Designing a minibinder against XisI

The target is the XisI protein of Cyanophyceae (cyanobacteria), and the sequence used here may represent one domain of it.

Target sequence: MTKSSNYRQIIKKLLTGYYEMAVQGSINLNKIELDKLETDERLAFDEERDQYLWFCSGWEGKNRVRHINMYLQIKDSKIWVEEDNTDLWVVDDLLAAGIPKQDIVLGFHHPSKRAFTEFAPV

The binder is a 77-residue minibinder with three helices.

Starting sequence: SRAAARRELLSIIYYFLVTTRRLEPNIRPGYVERQEAIEDLIERRYAGQLGDPELRKMYERARASLERFLRAARAAQ

Computed backbone of the complex, before any changes:
């Protein structure tokens, strides 16, 4: 198994797990009529281009709701965390899965700031 | 069962951890009230399961995030 093939499996497993837990949480809250906000959680994986999204969409009255929960990609055999807009902290779970810091790029940081982290700048 | 209640609480905490950050562009009382209702539900109906250190740690993370958001929202008003 190549490094990138291993990273694809890890990313898909993590995002699918988060997605399933969040959907189940919404279901459990709906059973007791606590959550009336309907959001459609979505996964979109393009394995040919190594783009991995977990997002939601829906409506609040006439307002369009759209929100990227997490966006990861694989580029040059490293995992780029482009967005984590949750309090799940996907970087911690990538580290726990055995991915070394030098293979994680904090893509949500401007390039000039990445050199000041323990993660890879590119 | 105890295992089922644990899985149920875990899923609710995940939902809490995912959705609090969605409040930022839309600071509205109804959204804040929902998150506060989830907090109240967990403490009223899942207190026994919060004895689990892993679940407690995740729940405290969710509470801290909500608190930071509420302080930021008050400062913006």
């Amino acid at each position: 198994m190549t490094k990138s093939s291993n990273y694809r499996q890890i990313i898909k497993k993590l995002l699918t797990g988060y997605y399933e837990m969040a959907v189940q949480g919404s279901i459990n809250l709906n059973k007791i009529e606590l959550d009336k906000l309907e959001t459609d959680e979505r996964l979109a994986f393009d394995e040919e281009r190594d783009q991995y999204l977990w997002f939601c969409s829906g409506w609040e009255g006439k307002n369009r709701v759209r929100h990227i929960n997490m966006y990861l990609q694989i580029k040059d055999s490293k995992i780029w965390v482009e967005e984590d807009n949750t309090d799940l902290w996907v970087v911690d779970d990538l580290l726990a899965a055995g991915i070394p810091k030098q293979d994680i790029v904090l893509g949500f940081h401007h390039p000039s700031k990445r050199a000041f982290t323990e993660f890879a700048p590119v | 069962s105890r295992a089922a209640a644990r899985r149920e609480l875990l899923s609710i905490i995940y939902y809490f951890l995912v959705t609090t950050r969605r409040l930022e562009p839309n600071i509205r009382p109804g959204y804040v009230e929902r998150q506060e209702a989830i907090e109240d539900l967990i403490e009223r109906r899942y207190a026994g399961q919060l004895g689990d250190p892993e679940l407690r740690k995740m729940y405290e993370r969710a509470r801290a995030s909500l608190e930071r958001f509420l302080r930021a929202a008050r400062a913006a008003q």

The site on the target combines a largely hydrophobic helical surface (Y18, M21, L29, I32), strand residues (E41, W54, H67, N69) and loops bearing acidic side chains (D35, E60, D87). The binder's first helix supplies most of the contacts, while its second lies near target L34 and its third near target D87 to W89. All structures and outcomes here are computed, and none has been tested by experiment. Each round edits the parent sequence, meaning the best design so far. Edits always refer to the binder, and target residues are identified as such.

Round 1. L23→R + E33→P changes one residue in each of the first two helices, neither in steady contact with the target. The pair is predicted to impair binding and is discarded. R23 forms salt bridges with target D35 and E60, but binder Y31 stops packing against target E60. Proline lacks the amide hydrogen needed for helical hydrogen bonding, so strain in helix 2 may outweigh the new charge pairs.

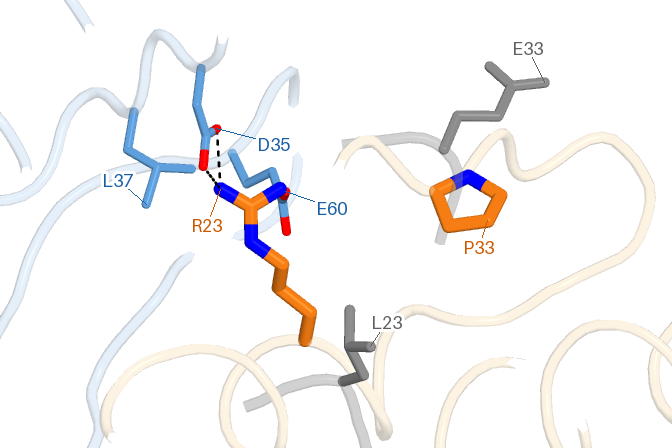
L23→R + E33→P near target D35, L37 and E60, with old side chains in gray, new ones in orange and target residues in blue. These views use one predicted model apiece and draw its polar contacts as dashes; some don't hold up in repeat predictions, and the text doesn't count them.

Round 2. R7→H + L10→R + L23→R alters helix 1, where only L10 of the three has a steady contact, with target M21. The variant underperforms badly in silico and is dropped. The new side chains merely graze the target, and binder L17 loses its backbone hydrogen bond to target D87. The helix may sit differently, although no single edit can be blamed.

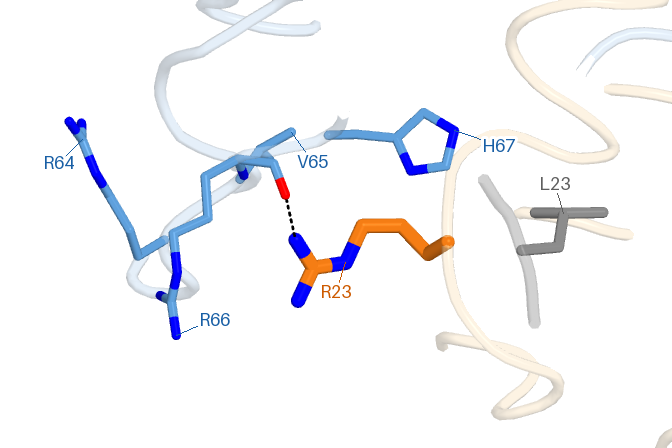
L23→R near target R64, V65, R66 and H67, with the old binder superimposed on the new pose.

Round 3. E8→Q + R34→K replaces a helix 1 residue lying against target N28 and a helix 2 residue lying against target L37. The edits are predicted to be tolerated but bring no gain, so the parent sequence stands. Q8 only brushes target N28, while K34 pairs with target D35. A small loss and a small gain may cancel.

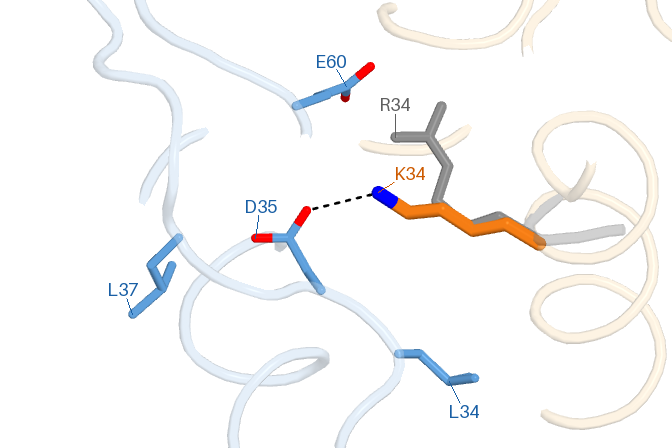
R34→K beside target L34, D35, L37 and E60.

Round 4. In L10→F + R22→Q + R34→S, the outer two edits replace residues touching target M21 and L37. R22, in helix 1, forms a salt bridge with target E41, hydrogen-bonds to target N69 and packs against target C56 and H67. The result is far inferior by the score and is rejected. F10 still meets target M21, but Q22 and S34 hold no steady contacts. Glutamine has neither the charge nor the reach of arginine, making the loss of R22's network the likeliest cause.

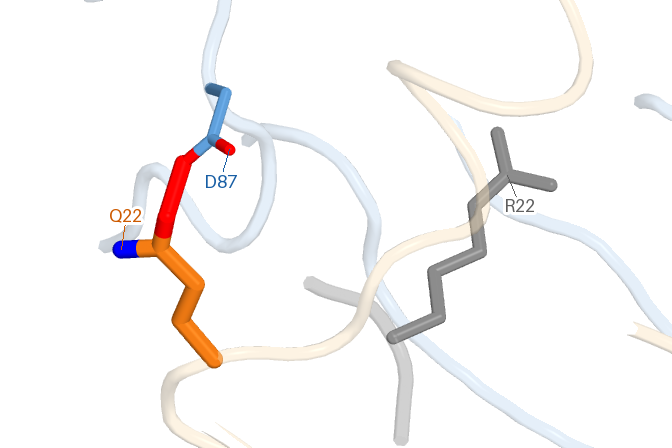
R22→Q with target D87, the old binder being overlaid on the new pose.

Round 5. A37→P + R45→K falls in helix 2, where A37 rests on target L34 and R45 just reaches target I32. These edits are predicted to be damaging and are not kept. K45 packs against target I32, but P37 loses its contact and binder L41 also leaves target L34. Proline probably distorts this stretch of helix.

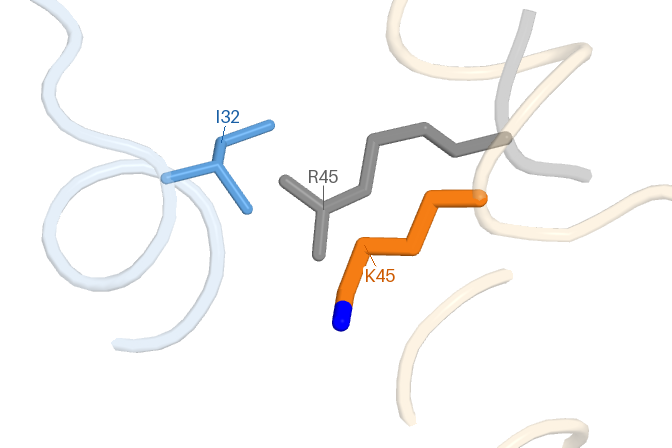
R45→K next to target I32.

Round 6. L10→R + M58→Y replaces the leucine on target M21 and a helix 3 methionine with no steady contact. The variant outperforms in silico and becomes the parent sequence. R10 still packs against target M21, presumably through its aliphatic stem, and Y58 reaches target L88. Binder R61 and R68 gain salt bridges to target D92 and D87, respectively, although L17's backbone hydrogen bond is lost. Closer engagement of helix 3 may explain the gain, but the two edits cannot be separated.

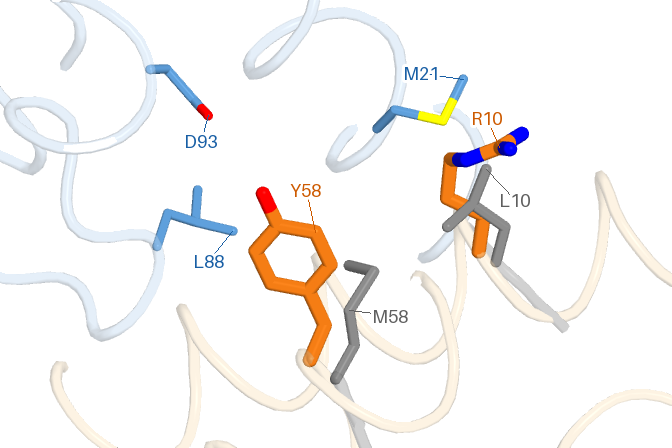
L10→R + M58→Y with target M21, L88 and D93.

Round 7. L23→R + E36→A changes a leucine that now grazes target L37 and a helix 2 glutamate with no steady partner. Predicted binding is greatly impaired, and the parent sequence is retained. Neither new residue engages the target, while binder R28, Y31 and Y58 lose packing against target N63, E60 and L88, respectively. These scattered losses suggest a shifted pose, but the contacts do not show why it would shift.

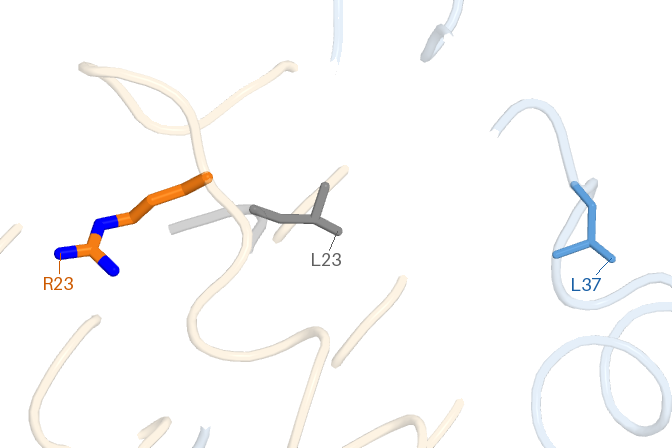
L23→R beside target L37.

Round 8. R34→P + R61→H removes two arginines. R34 pairs with target D35 and packs against target L37. R61, in helix 3, hydrogen-bonds to the backbone of target D87 and L88, lies against target W89 and pairs with target D92. The combination is predicted to be severely damaging and is abandoned. P34 makes no steady contact, and H61 keeps only the tryptophan packing. Losing two salt bridges while placing proline in a helix offers ample explanation.

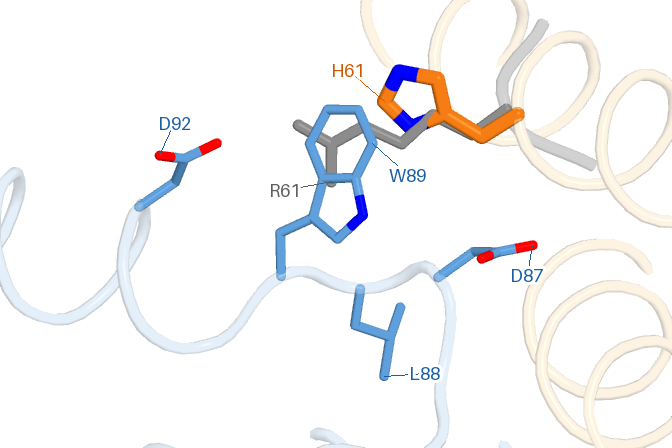
R61→H among target D87, L88, W89 and D92.

Round 9. R7→H + T19→V + R45→L changes two helix 1 residues without steady contacts and the arginine that brushes target I32. Superior by the score, this variant becomes the parent sequence. H7 packs against target M21, whereas V19 and L45 have no steady target partner. Binder L17 regains its backbone hydrogen bond to target D87, and V18 returns to target L88 as Y58 leaves it. Helix 1 may be better seated, though no edit earns the credit alone. Both H7 and R10 appeared in round 2, so their value evidently depends on context.

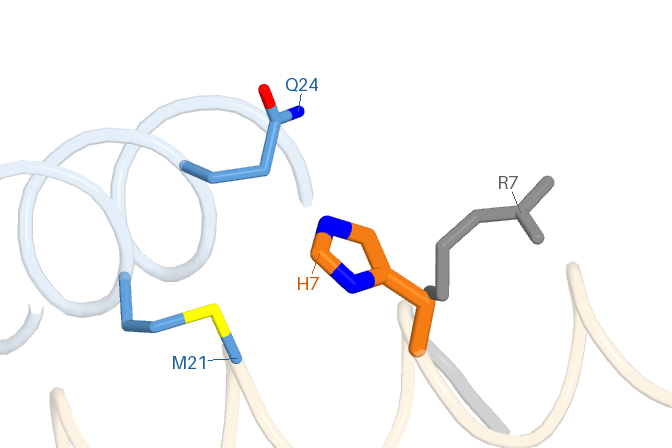
R7→H near target M21 and Q24.

Round 10. E33→P + Y46→F alters two helix 2 positions that have no steady contact with the target. In silico the variant underperforms by a wide margin, and it is set aside. The new residues make no steady contact either, yet binder H7 and S11 slip off target M21 and binder E8 off target N28. As in round 1, proline may disturb the scaffold that positions the contacting residues.

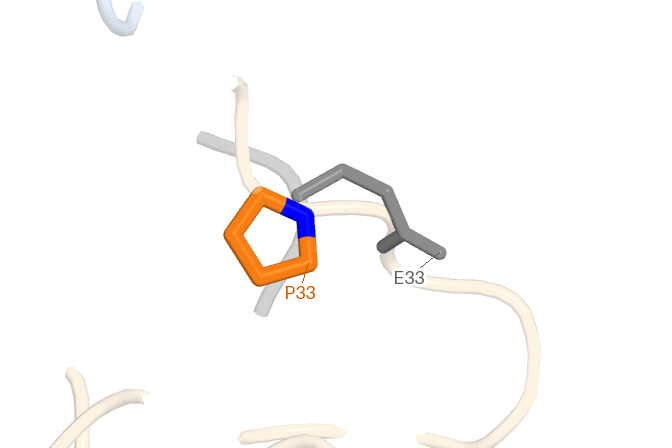
E33→P, with no target residue near enough to be drawn.

Round 11. L17→I + I38→N changes two hydrophobic contacts. L17, in helix 1, packs against target D87 and L88 and shares a backbone hydrogen bond with the former, while I38, in helix 2, packs against target L29 and L34. The edits are predicted to impair binding sharply and are discarded. I17 retains only packing against target D87, and N38 has no steady partner. Branching near the backbone may fit poorly at 17, and a polar amide is an unlikely match for two leucines.

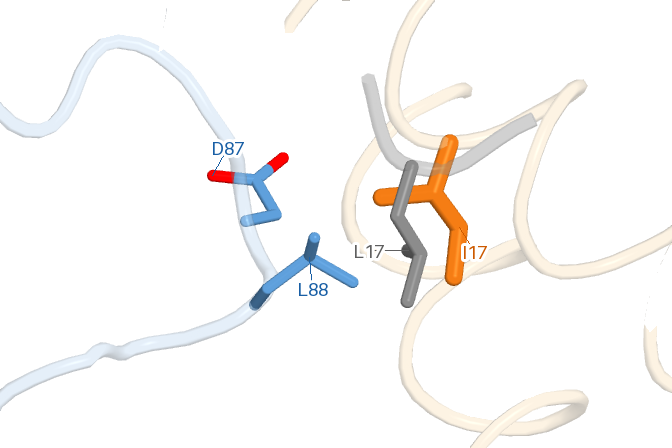
L17→I against target D87 and L88.

Round 12. L23→R + Y46→F changes a leucine now in marginal contact with target E60 and the noncontacting tyrosine. The score is about level, so the parent sequence stays. R23 forms a salt bridge with target D35, but an exposed charge pair may repay little more than the cost of displacing water. F46 again makes no steady contact, and its acceptance here points to proline as the problem in round 10.

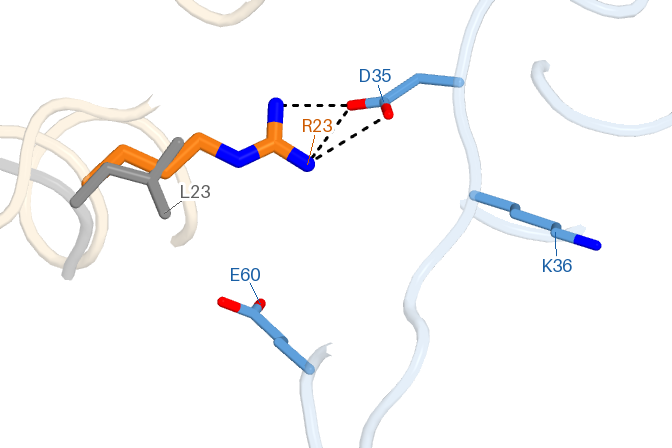
L23→R near target D35, K36 and E60.

Round 13. E36→A + Y46→F + L50→P changes two helix 2 residues and one in the following loop, none steadily touching the target. All three together are predicted to be tolerated, without earning a place in the parent sequence. The contacts are unchanged. A loop can often accommodate proline more easily than a helix can.

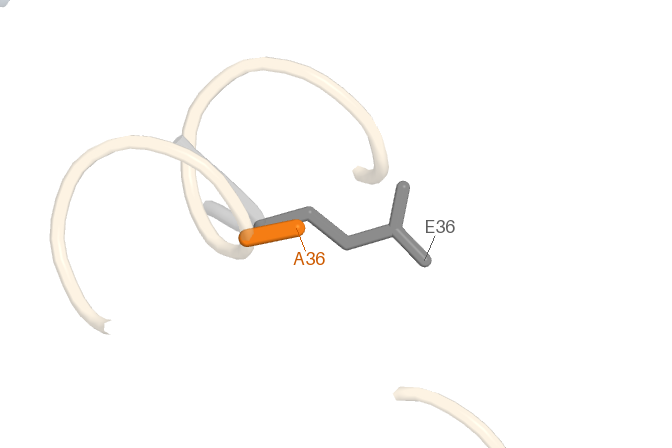
E36→A, with no target residue within drawing range.

Round 14. P29→G + E33→P + L50→P edits helix 2 and the loops on either side, again at positions without steady contacts. The variant is far inferior by the score and is rejected. No reliable pose emerges, so its contacts cannot be interpreted. Since P50 was tolerated before, a loop loosened by glycine and a helix strained by proline are the likelier causes.

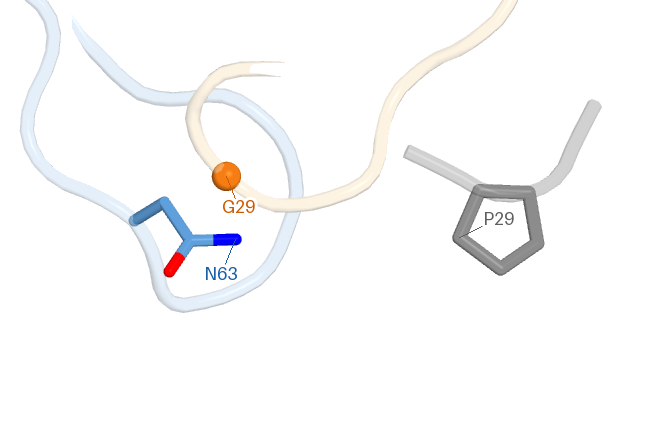
P29→G near target N63, with the variant placed on the earlier design's pose.

Round 15. Y31→N + I38→W changes two helix 2 contacts. Y31 packs against and hydrogen-bonds to target E60, and I38 sits on target L29 and L34. Predicted binding is essentially unchanged, and the parent sequence is kept. N31 preserves the hydrogen bond and W38 still meets target L29, although binder Y15 loses target D35. Read alongside round 11, this suggests that hydrophobic character matters more than exact shape at 38.

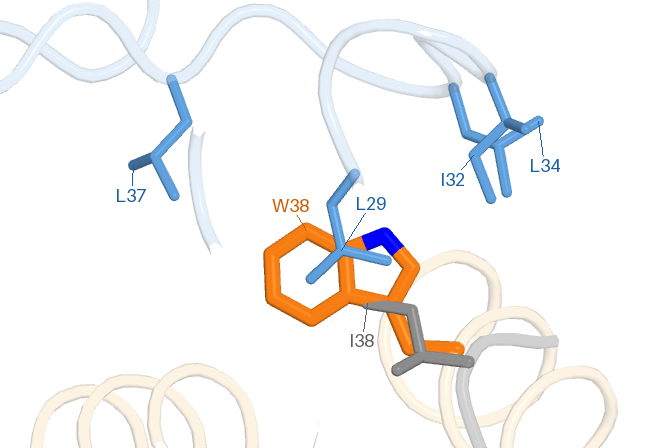
W38 from the edit I38→W, shown with target L29, I32, L34 and L37.

Round 16. L23→R + Y31→D + L50→P replaces both the leucine grazing target E60 and the tyrosine bonded to it, along with the loop leucine. The variant ties with the parent sequence in silico and is not adopted. D31 has no steady contact, but binder R23 and R28 both form salt bridges with target E60. These may compensate for the lost tyrosine.

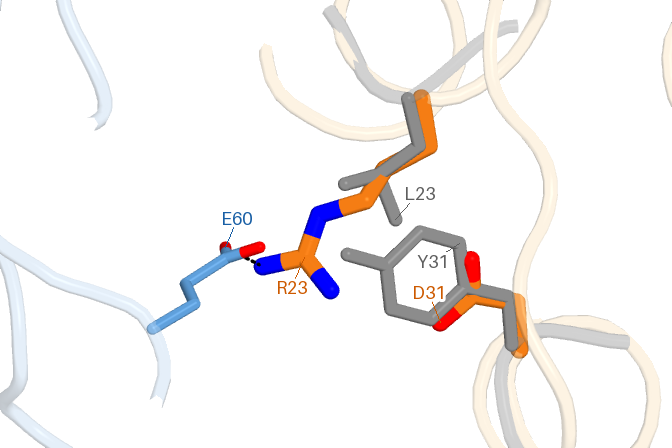
L23→R + Y31→D around target E60.

Round 17. S11→T + Y15→F + R21→K makes three conservative edits in helix 1. S11 touches target M21 and Q24 and hydrogen-bonds to target N28. Y15 lies along target G25, S26 and L29 and hydrogen-bonds to target D35. R21 packs along target N85 to D87, bonding to the backbone of target T86 and pairing with target D87. The set is predicted to be highly damaging and is dropped. T11 preserves serine's contacts, but F15 and K21 retain packing without the polar bonds. The missing hydroxyl and guanidinium groups are the probable cause, in unknown proportion.

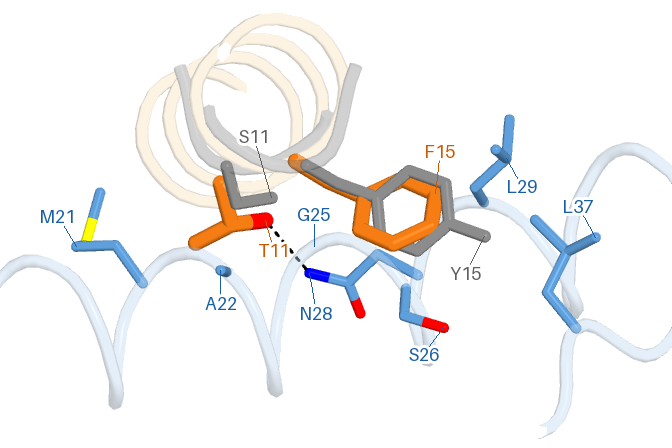
Y15→F + S11→T beside target M21, A22, G25, S26, N28, L29 and L37.

Round 18. R10→H + R61→K replaces the arginine on target M21 and the one that links target W89, D92 and the L88 backbone. The variant underperforms heavily in silico, leaving the parent sequence in place. H10 still touches target M21. K61 packs against target W89 and bonds to the backbone of target D87, but misses target D92, and binder L17 loses its backbone hydrogen bond. As in round 8, arginine's reach and multiple donors appear hard to replace at 61, though the accompanying edit may contribute.

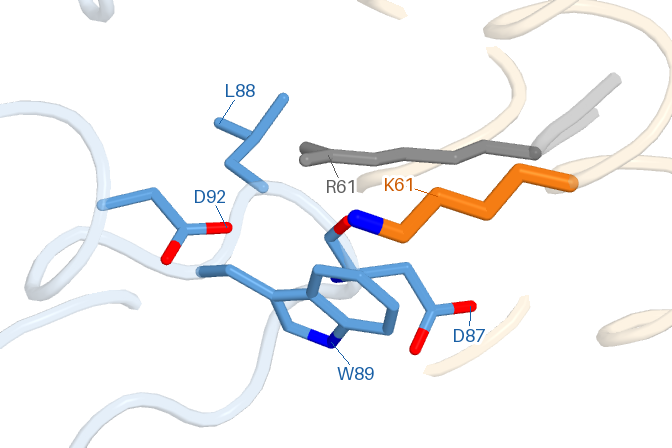
R61→K among target D87, L88, W89 and D92.

The best design is the parent sequence from round 9, which carries R7→H + L10→R + T19→V + R45→L + M58→Y. It is far superior to the start by the score, and its interface is predicted with confidence.

Final sequence: SRAAARHELRSIIYYFLVVTRRLEPNIRPGYVERQEAIEDLIERLYAGQLGDPELRKYYERARASLERFLRAARAAQ

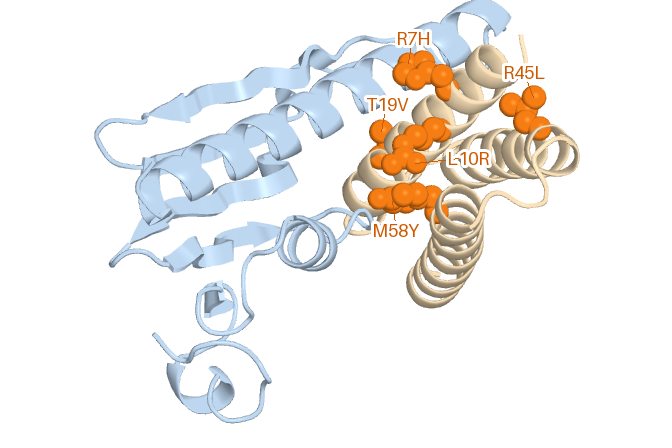
The final complex, with the target in pale blue, the binder in pale orange and side chains that differ from the start as orange spheres.

The predictions favor a binder whose first helix combines close packing with specific polar bonds. H7, R10, S11 and Y14 gather around target M21, while L17 and V18 cover target L88. Position 15 appears to suit tyrosine, whose hydroxyl reaches target D35. Arginine is favored at 21, 22 and 61, where it can pair with target D87, E41 and D92, respectively, while also packing and donating hydrogen bonds. In helix 2, the models favor a positive charge at 34 and a hydrophobic side chain at 38, with more latitude at 31. These preferences are inferred from edits made in combination.

The predictions disfavor proline within helix 2, and they caution against assuming that lysine can replace an arginine with several partners. Arginine at 23 never appears in an improved design, even when it forms salt bridges. Preserving the existing polar networks and the helices that support them is favored over simply adding charge pairs.